The target is a RusA family crossover junction endodeoxyribonuclease from Bacilli.

Target sequence: MKLIINEPPIPQSRPRFDSRNKRAYEKSNIKSYKQRIGYAARKEFKKPIERDIPLEIEMKFYIPIPQYLSKVKKNRLTLDKEVEYVTKKPDLDNLLKAILDGLNGIAYFDDGQVAKLKVEKVYSFNPRTEIEILALEEE

Starting nanobody, numbered sequentially: EVQLVESGGGLVQTGGSLRLSCTASGSLSNFVYMGWYRQVPGTQYELVAGINYFGVTRYEDSVKGRFTISRDNAKNTLYLQMNSLKPEDTGMYYCAGVDSSNFGYSWGQGTQVTVSS

Predicted complex (target, then binder):
Amino acid sequence: MKLIINEPPIPQSRPRFDSRNKRAYEKSNIKSYKQRIGYAARKEFKKPIERDIPLEIEMKFYIPIPQYLSKVKKNRLTLDKEVEYVTKKPDLDNLLKAILDGLNGIAYFDDGQVAKLKVEKVYSFNPRTEIEILALEEE
Amino acid sequence: EVQLVESGGGLVQTGGSLRLSCTASGSLSNFVYMGWYRQVPGTQYELVAGINYFGVTRYEDSVKGRFTISRDNAKNTLYLQMNSLKPEDTGMYYCAGVDSSNFGYSWGQGTQVTVSS
Repeated sequence: MKLIINEPPIPQSRPRFDSRNKRAYEKSNIKSYKQRIGYAARKEFKKPIERDIPLEIEMKFYIPIPQYLSKVKKNRLTLDKEVEYVTKKPDLDNLLKAILDGLNGIAYFDDGQVAKLKVEKVYSFNPRTEIEILALEEE
Repeated sequence: EVQLVESGGGLVQTGGSLRLSCTASGSLSNFVYMGWYRQVPGTQYELVAGINYFGVTRYEDSVKGRFTISRDNAKNTLYLQMNSLKPEDTGMYYCAGVDSSNFGYSWGQGTQVTVSS
């Protein structure tokens, strides 16, 4: 099963605290992003994959290109081919956390079913997230 | 920290045009990516158009050829030119930027676009 989230990948952020109201909150933009992930997944999954089925999830994050890379002409070819790995923010663990949260209860009952992860991040002129969910076969 | 303020929404007839503006309180270089989202009543937010720092653009299929995203770095302003408007373009339009430091979103408060038949 394949999903494409056609917007810049957004990493999970720590909850904020509103000292005037003395409460913790998640910023509305990360919450909304997870809801859009869920919406995309609900188009593909009528029900979560059964609890006893181990899953592999492959994620490729296509990260917006920062300004400083515009000054290195040799990088243009690798940037066009979407093969330039990101060695800076956003952190890969925060990126995958947001996706796993958005899929939870829709593609699977909980992320404990995920037995294998393949994740990578590259720079791209077309920011997006490509997700593939595979049932693992037992032998 | 950087604030985004949208303007230019309103009521327009089918086939008409509007230009939305989004003014940032700081430099547009604070964003690695900017875009316009819309929420049609009863639906989810969708990215309508996006632009990166280098001027490379992307459009949602239903607006391609009708909408144009652009920016003016000297004025710290992002634009969305909307031509050949249709009733299905009615919605609340939000300017958003992906922060270069934490890759979170900064969102404006939105501007209403209403297209009458």

All structures and binding effects here are computed predictions that would need to be confirmed by experiment.

The first variant made the substitution F103I in CDR3, where the nanobody's Phe103 lay against the target's Pro11, Ile63, Lys89 and Pro90. Predicted affinity fell sharply. Ile103 lost Ile63, the pose shifted, and framework Tyr45 met the target's Arg36. A short, branched side chain probably filled this proline-lined site less well than a flat ring.

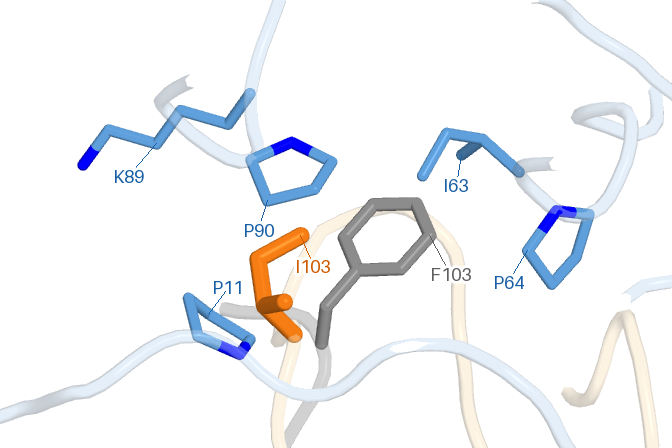
F103I among target Pro11, Ile63, Pro64, Lys89 and Pro90, with the old side chain gray, the new one orange and the target blue. Here and below, any dashes link polar atoms that lie close in one sampled model; the discussion ignores those that don't recur across predictions.

F54S replaced a CDR2 ring that rested on the target's Ile65 and Ser70. This was expected to hurt badly. No reliable pose emerged, perhaps because serine offered too little nonpolar surface to cover Ile65.

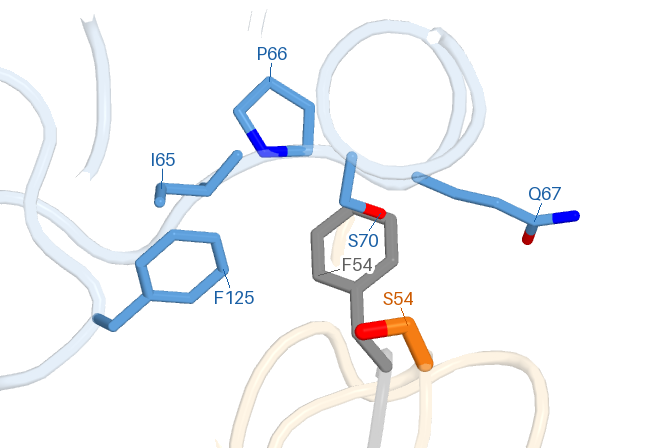
F54S near target Ile65, Pro66, Gln67, Ser70 and Phe125.

F103L put leucine in place of the ring between the target's Pro11, Ile63, Lys89 and Pro90. Predicted affinity fell steeply, and the nanobody could not be placed with confidence. As with isoleucine, hydrophobicity alone was apparently not enough.

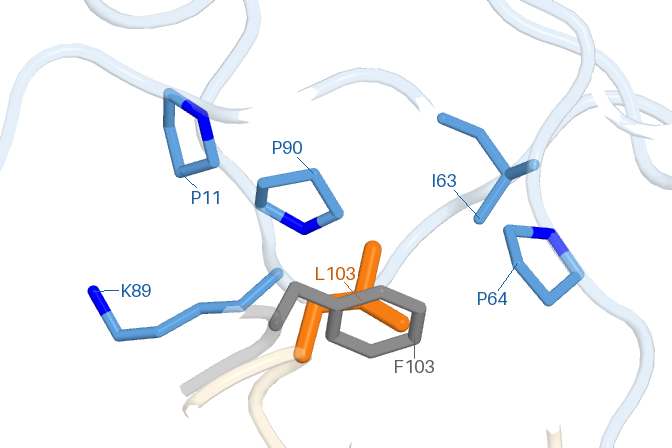
F103L among target Pro11, Ile63, Pro64, Lys89 and Pro90.

V56A trimmed the CDR2 valine that leaned on the target's Phe125. The result was a large fall in predicted affinity. The pose became uncertain, suggesting that even this small hydrophobic contact helped seat the loop.

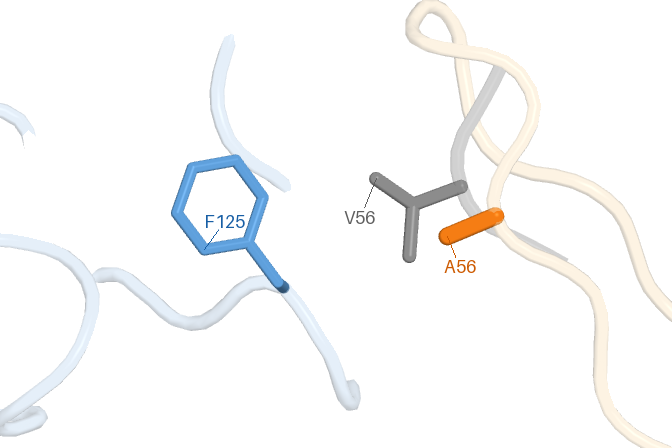
V56A beside target Phe125.

Y53S and F103Y came together. The nanobody's Tyr53 had packed against and hydrogen-bonded to the target's Gln67, while Phe103 occupied its proline-lined site. Predicted affinity rose, and this became the working design. Ser53 still touched Gln67 and bonded to the Ile65 backbone. Tyr103 traded Ile63 for Pro9 and Pro64 and bonded to the Pro9 backbone. Tyrosine plausibly added a polar anchor while preserving the ring, though either substitution could have contributed.

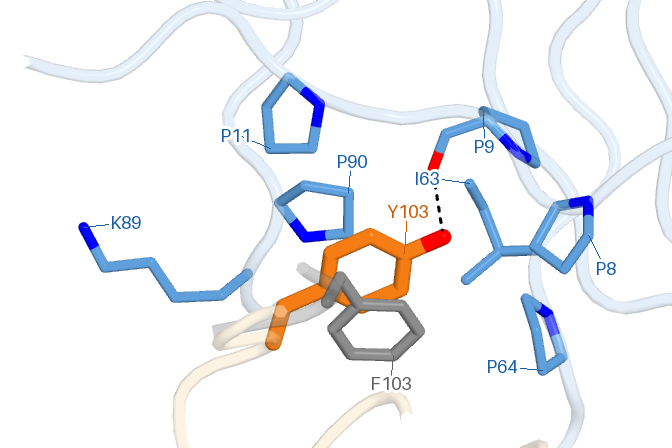
F103Y among target Pro8, Pro9, Pro11, Ile63, Pro64, Lys89 and Pro90.

V32E changed a CDR1 valine lying on the target's Pro64, Ile65 and Pro66, while Y103F removed the hydroxyl from the tyrosine bonded to the Pro9 backbone. The pair was expected to hurt severely. The model found no convincing pose. Pressing a carboxylate against that nonpolar stretch was probably costly, and the lost hydroxyl may have compounded it.

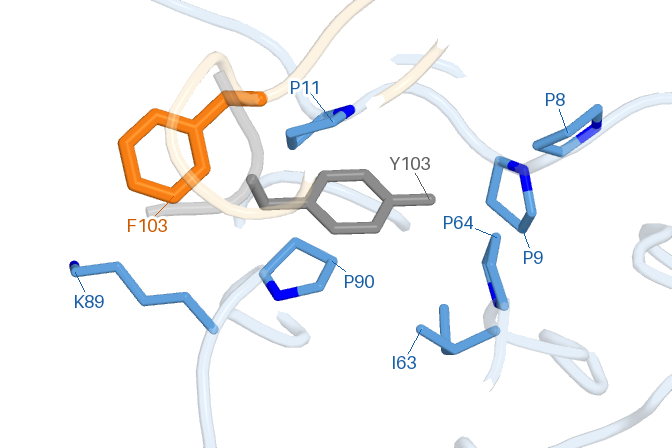
Y103F among target Pro8, Pro9, Pro11, Ile63, Pro64, Lys89 and Pro90.

N52L and N102D replaced two asparagines that only grazed the target, at Phe125 and Lys89 respectively. Predicted affinity rose, and both joined the working design. Leu52 settled against the target's Pro64 and Phe125, probably filling a hydrophobic gap. Asp102 made only glancing contact, although its charge might have suited Lys89, and the two effects could not be separated. Meanwhile, Tyr103 moved its hydrogen bond to the target's Pro64 backbone, and Ser53 lost its bond to Ile65.

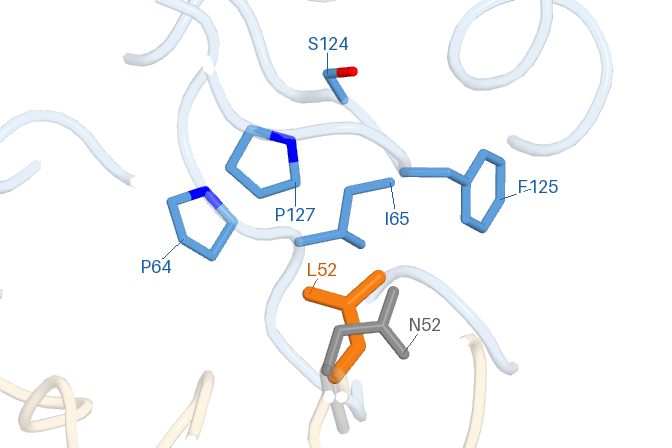
N52L near target Pro64, Ile65, Ser124, Phe125 and Pro127.

The next variant combined L52D, at the leucine against the target's Pro64 and Phe125, with Y103L, at the tyrosine now touching Ile63, Pro64, Lys89 and Pro90. Predicted affinity fell a long way. No pose was trustworthy. Both the charge in a hydrophobic patch and the loss of the ring were plausible causes.

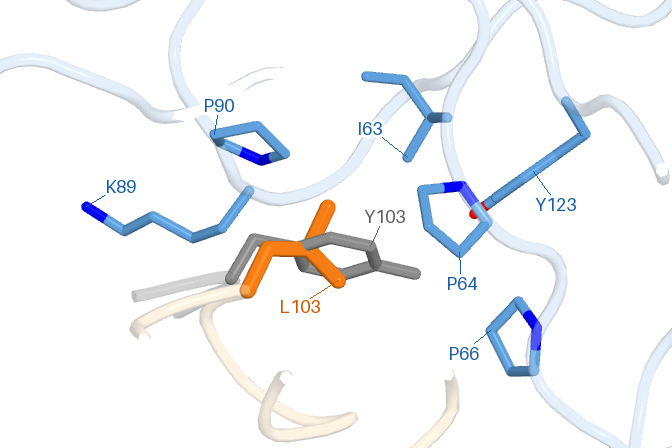
Y103L among target Ile63, Pro64, Pro66, Lys89, Pro90 and Tyr123.

R58N was paired with Y103F. Arg58 in CDR2 had hydrogen-bonded to the target's Asn6, Asn126 and Pro127 backbone, and Tyr103 to the Pro64 backbone. Together they were expected to hurt. Asn58 reached only Asn126, while Phe103 stayed well packed but lacked its hydrogen bond. Lost polar contacts at either position or both seemed the likely cost.

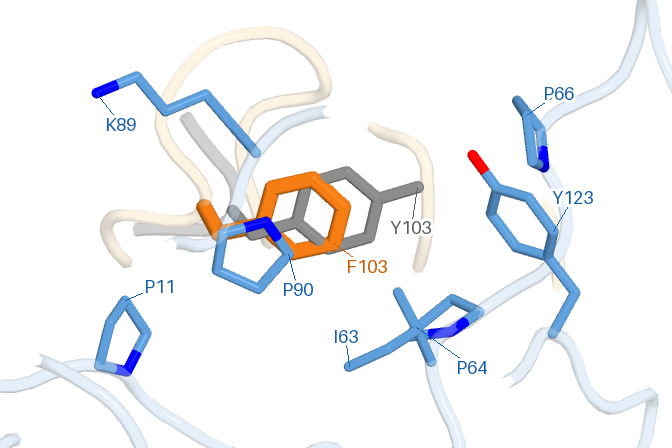
Y103F among target Pro11, Ile63, Pro64, Pro66, Lys89, Pro90 and Tyr123.

Y105F and S106L altered the end of CDR3. Tyr105 had touched the target's Pro8, Ile10 and Asn29, bonding to Asn29 through its own backbone, while Ser106 just brushed Tyr25 and Asn29. Predicted affinity was essentially unchanged, so the working design stood. Phe105 lost Pro8 but kept the rest, and Leu106 remained peripheral. The hydroxyl at 105 appeared dispensable.

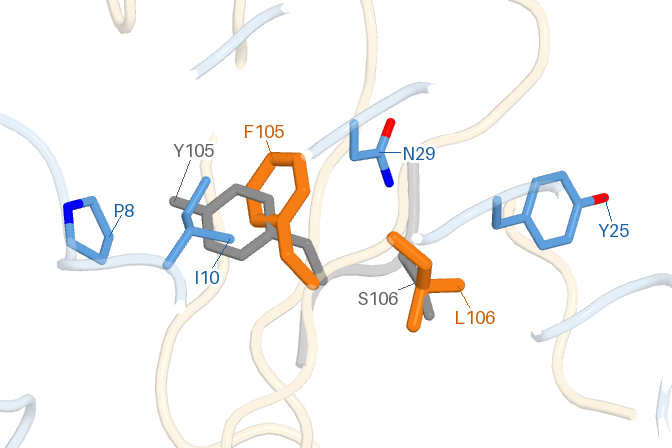
Y105F and S106L near target Pro8, Ile10, Tyr25 and Asn29.

L52F enlarged the residue on the target's Pro64 and Phe125, and Y105L removed the ring beside Pro8, Ile10 and Asn29. Here predicted affinity fell. Phe52 additionally reached Ile65 and Pro127, while Leu105 kept only Ile10 and the backbone bond. In the framework, Tyr37 lost its hydrogen bond to the target's Glu7, and Leu47 lost contact with it. The bulkier residue at 52 may have nudged the nanobody out of position, though Leu105 could also have been responsible.

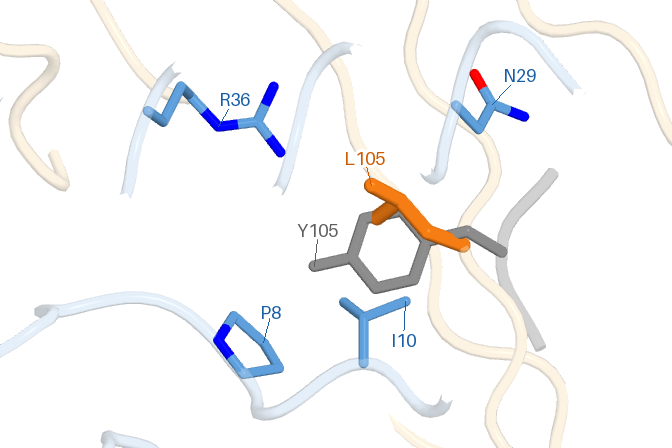
Y105L near target Pro8, Ile10, Asn29 and Arg36.

Y103G removed the whole side chain nestled among the target's Ile63, Pro64, Lys89 and Pro90. A large fall in predicted affinity followed. Gly103 merely skimmed Pro11, and the same framework contacts with Glu7 disappeared, suggesting that the ring helped position the whole nanobody.

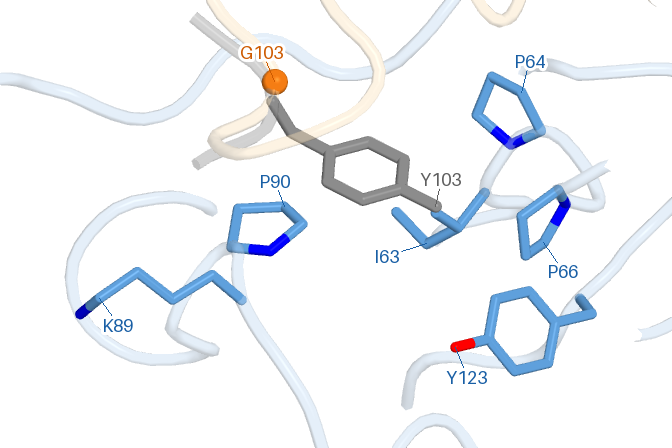
Y103G among target Ile63, Pro64, Pro66, Lys89, Pro90 and Tyr123.

L52I and F54Y changed the leucine on the target's Pro64 and Phe125 and the phenylalanine now spanning Ile65, Gln67, Ser70 and Phe125. Predicted affinity fell substantially. Ile52 lost Pro64, and Tyr54 lost Ile65 and Gln67. The patch seemed sensitive to exact shape, with the altered branching, the added hydroxyl or both disturbing the fit.

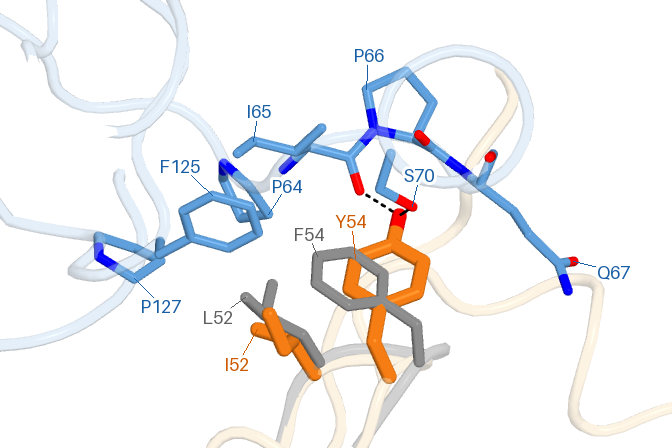
F54Y and L52I near target Pro64, Ile65, Pro66, Gln67, Ser70, Phe125 and Pro127.

Y105Q put a flexible amide in place of the ring touching the target's Pro8, Ile10 and Asn29. It was expected to help and was adopted into the working design. Gln105 kept Ile10 and the backbone bond to Asn29, but framework Tyr45 lost the target's Ser32. The contacts did not explain the gain, although a ring was evidently unnecessary here.

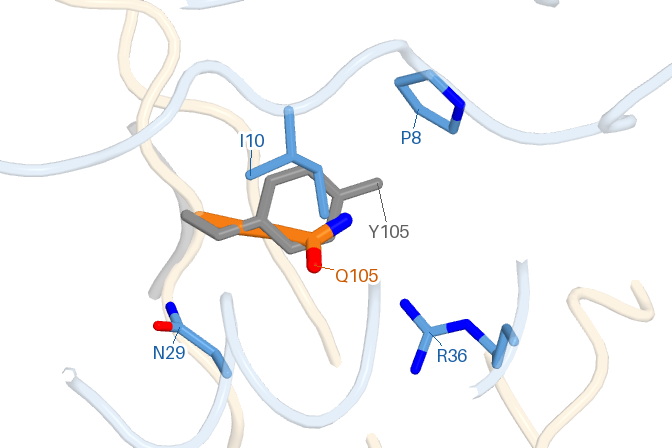
Y105Q near target Pro8, Ile10, Asn29 and Arg36.

Y103R introduced a positive charge where tyrosine packed against the target's Ile63, Pro64, Lys89 and Pro90 and bonded to the Pro64 backbone. This was expected to hurt greatly. The pose could not be established, probably because arginine matched the ring's shape poorly and brought like charge close to Lys89.

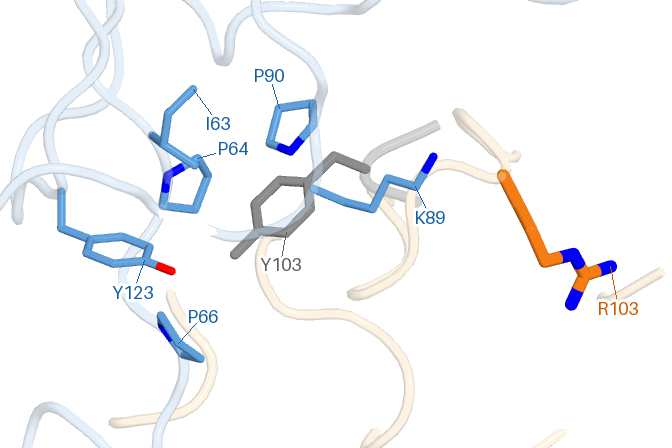
Y103R laid onto the earlier design's pose, with target Ile63, Pro64, Pro66, Lys89, Pro90 and Tyr123.

The best design carried N52L, Y53S, N102D, F103Y and Y105Q. Its predicted affinity was far above that of the start, and its interface was modelled with confidence.

Final sequence: EVQLVESGGGLVQTGGSLRLSCTASGSLSNFVYMGWYRQVPGTQYELVAGILSFGVTRYEDSVKGRFTISRDNAKNTLYLQMNSLKPEDTGMYYCAGVDSSDYGQSWGQGTQVTVSS

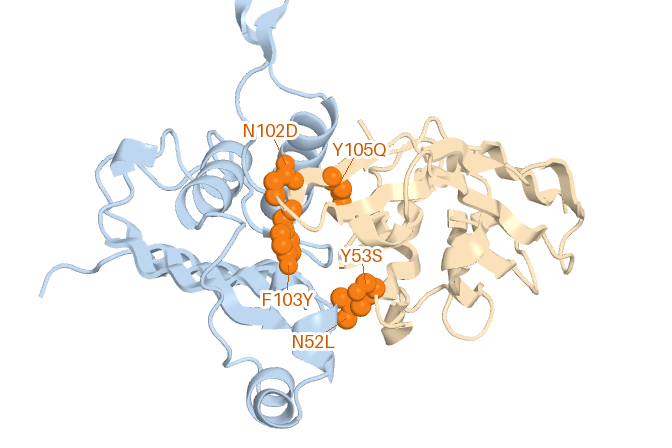
The final complex, with the target pale blue, the nanobody pale orange and the substituted side chains as orange spheres.

The predictions favored an aromatic ring at nanobody position 103, preferably a tyrosine able to bond to the target's backbone beside Ile63, Pro64, Lys89 and Pro90. They also favored a closely fitted hydrophobic cluster of Leu52, Phe54 and Val56 over the target's Pro64, Ile65 and Phe125. Glutamine was the preferred residue tried at 105, beside the target's Ile10 and Asn29. The best design also retained Val32 and Tyr33 on the target's prolines, Arg58 bonded to Asn126, and Tyr37 and Leu47 against Glu7, though none was tested alone. The predictions argued against aliphatic residues, glycine or arginine at 103 and against shrinking 54 or 56. Less certainly, since these came in pairs, they disfavored acidic residues at 32 or 52, shortening 58, and reshaping 52 or 54.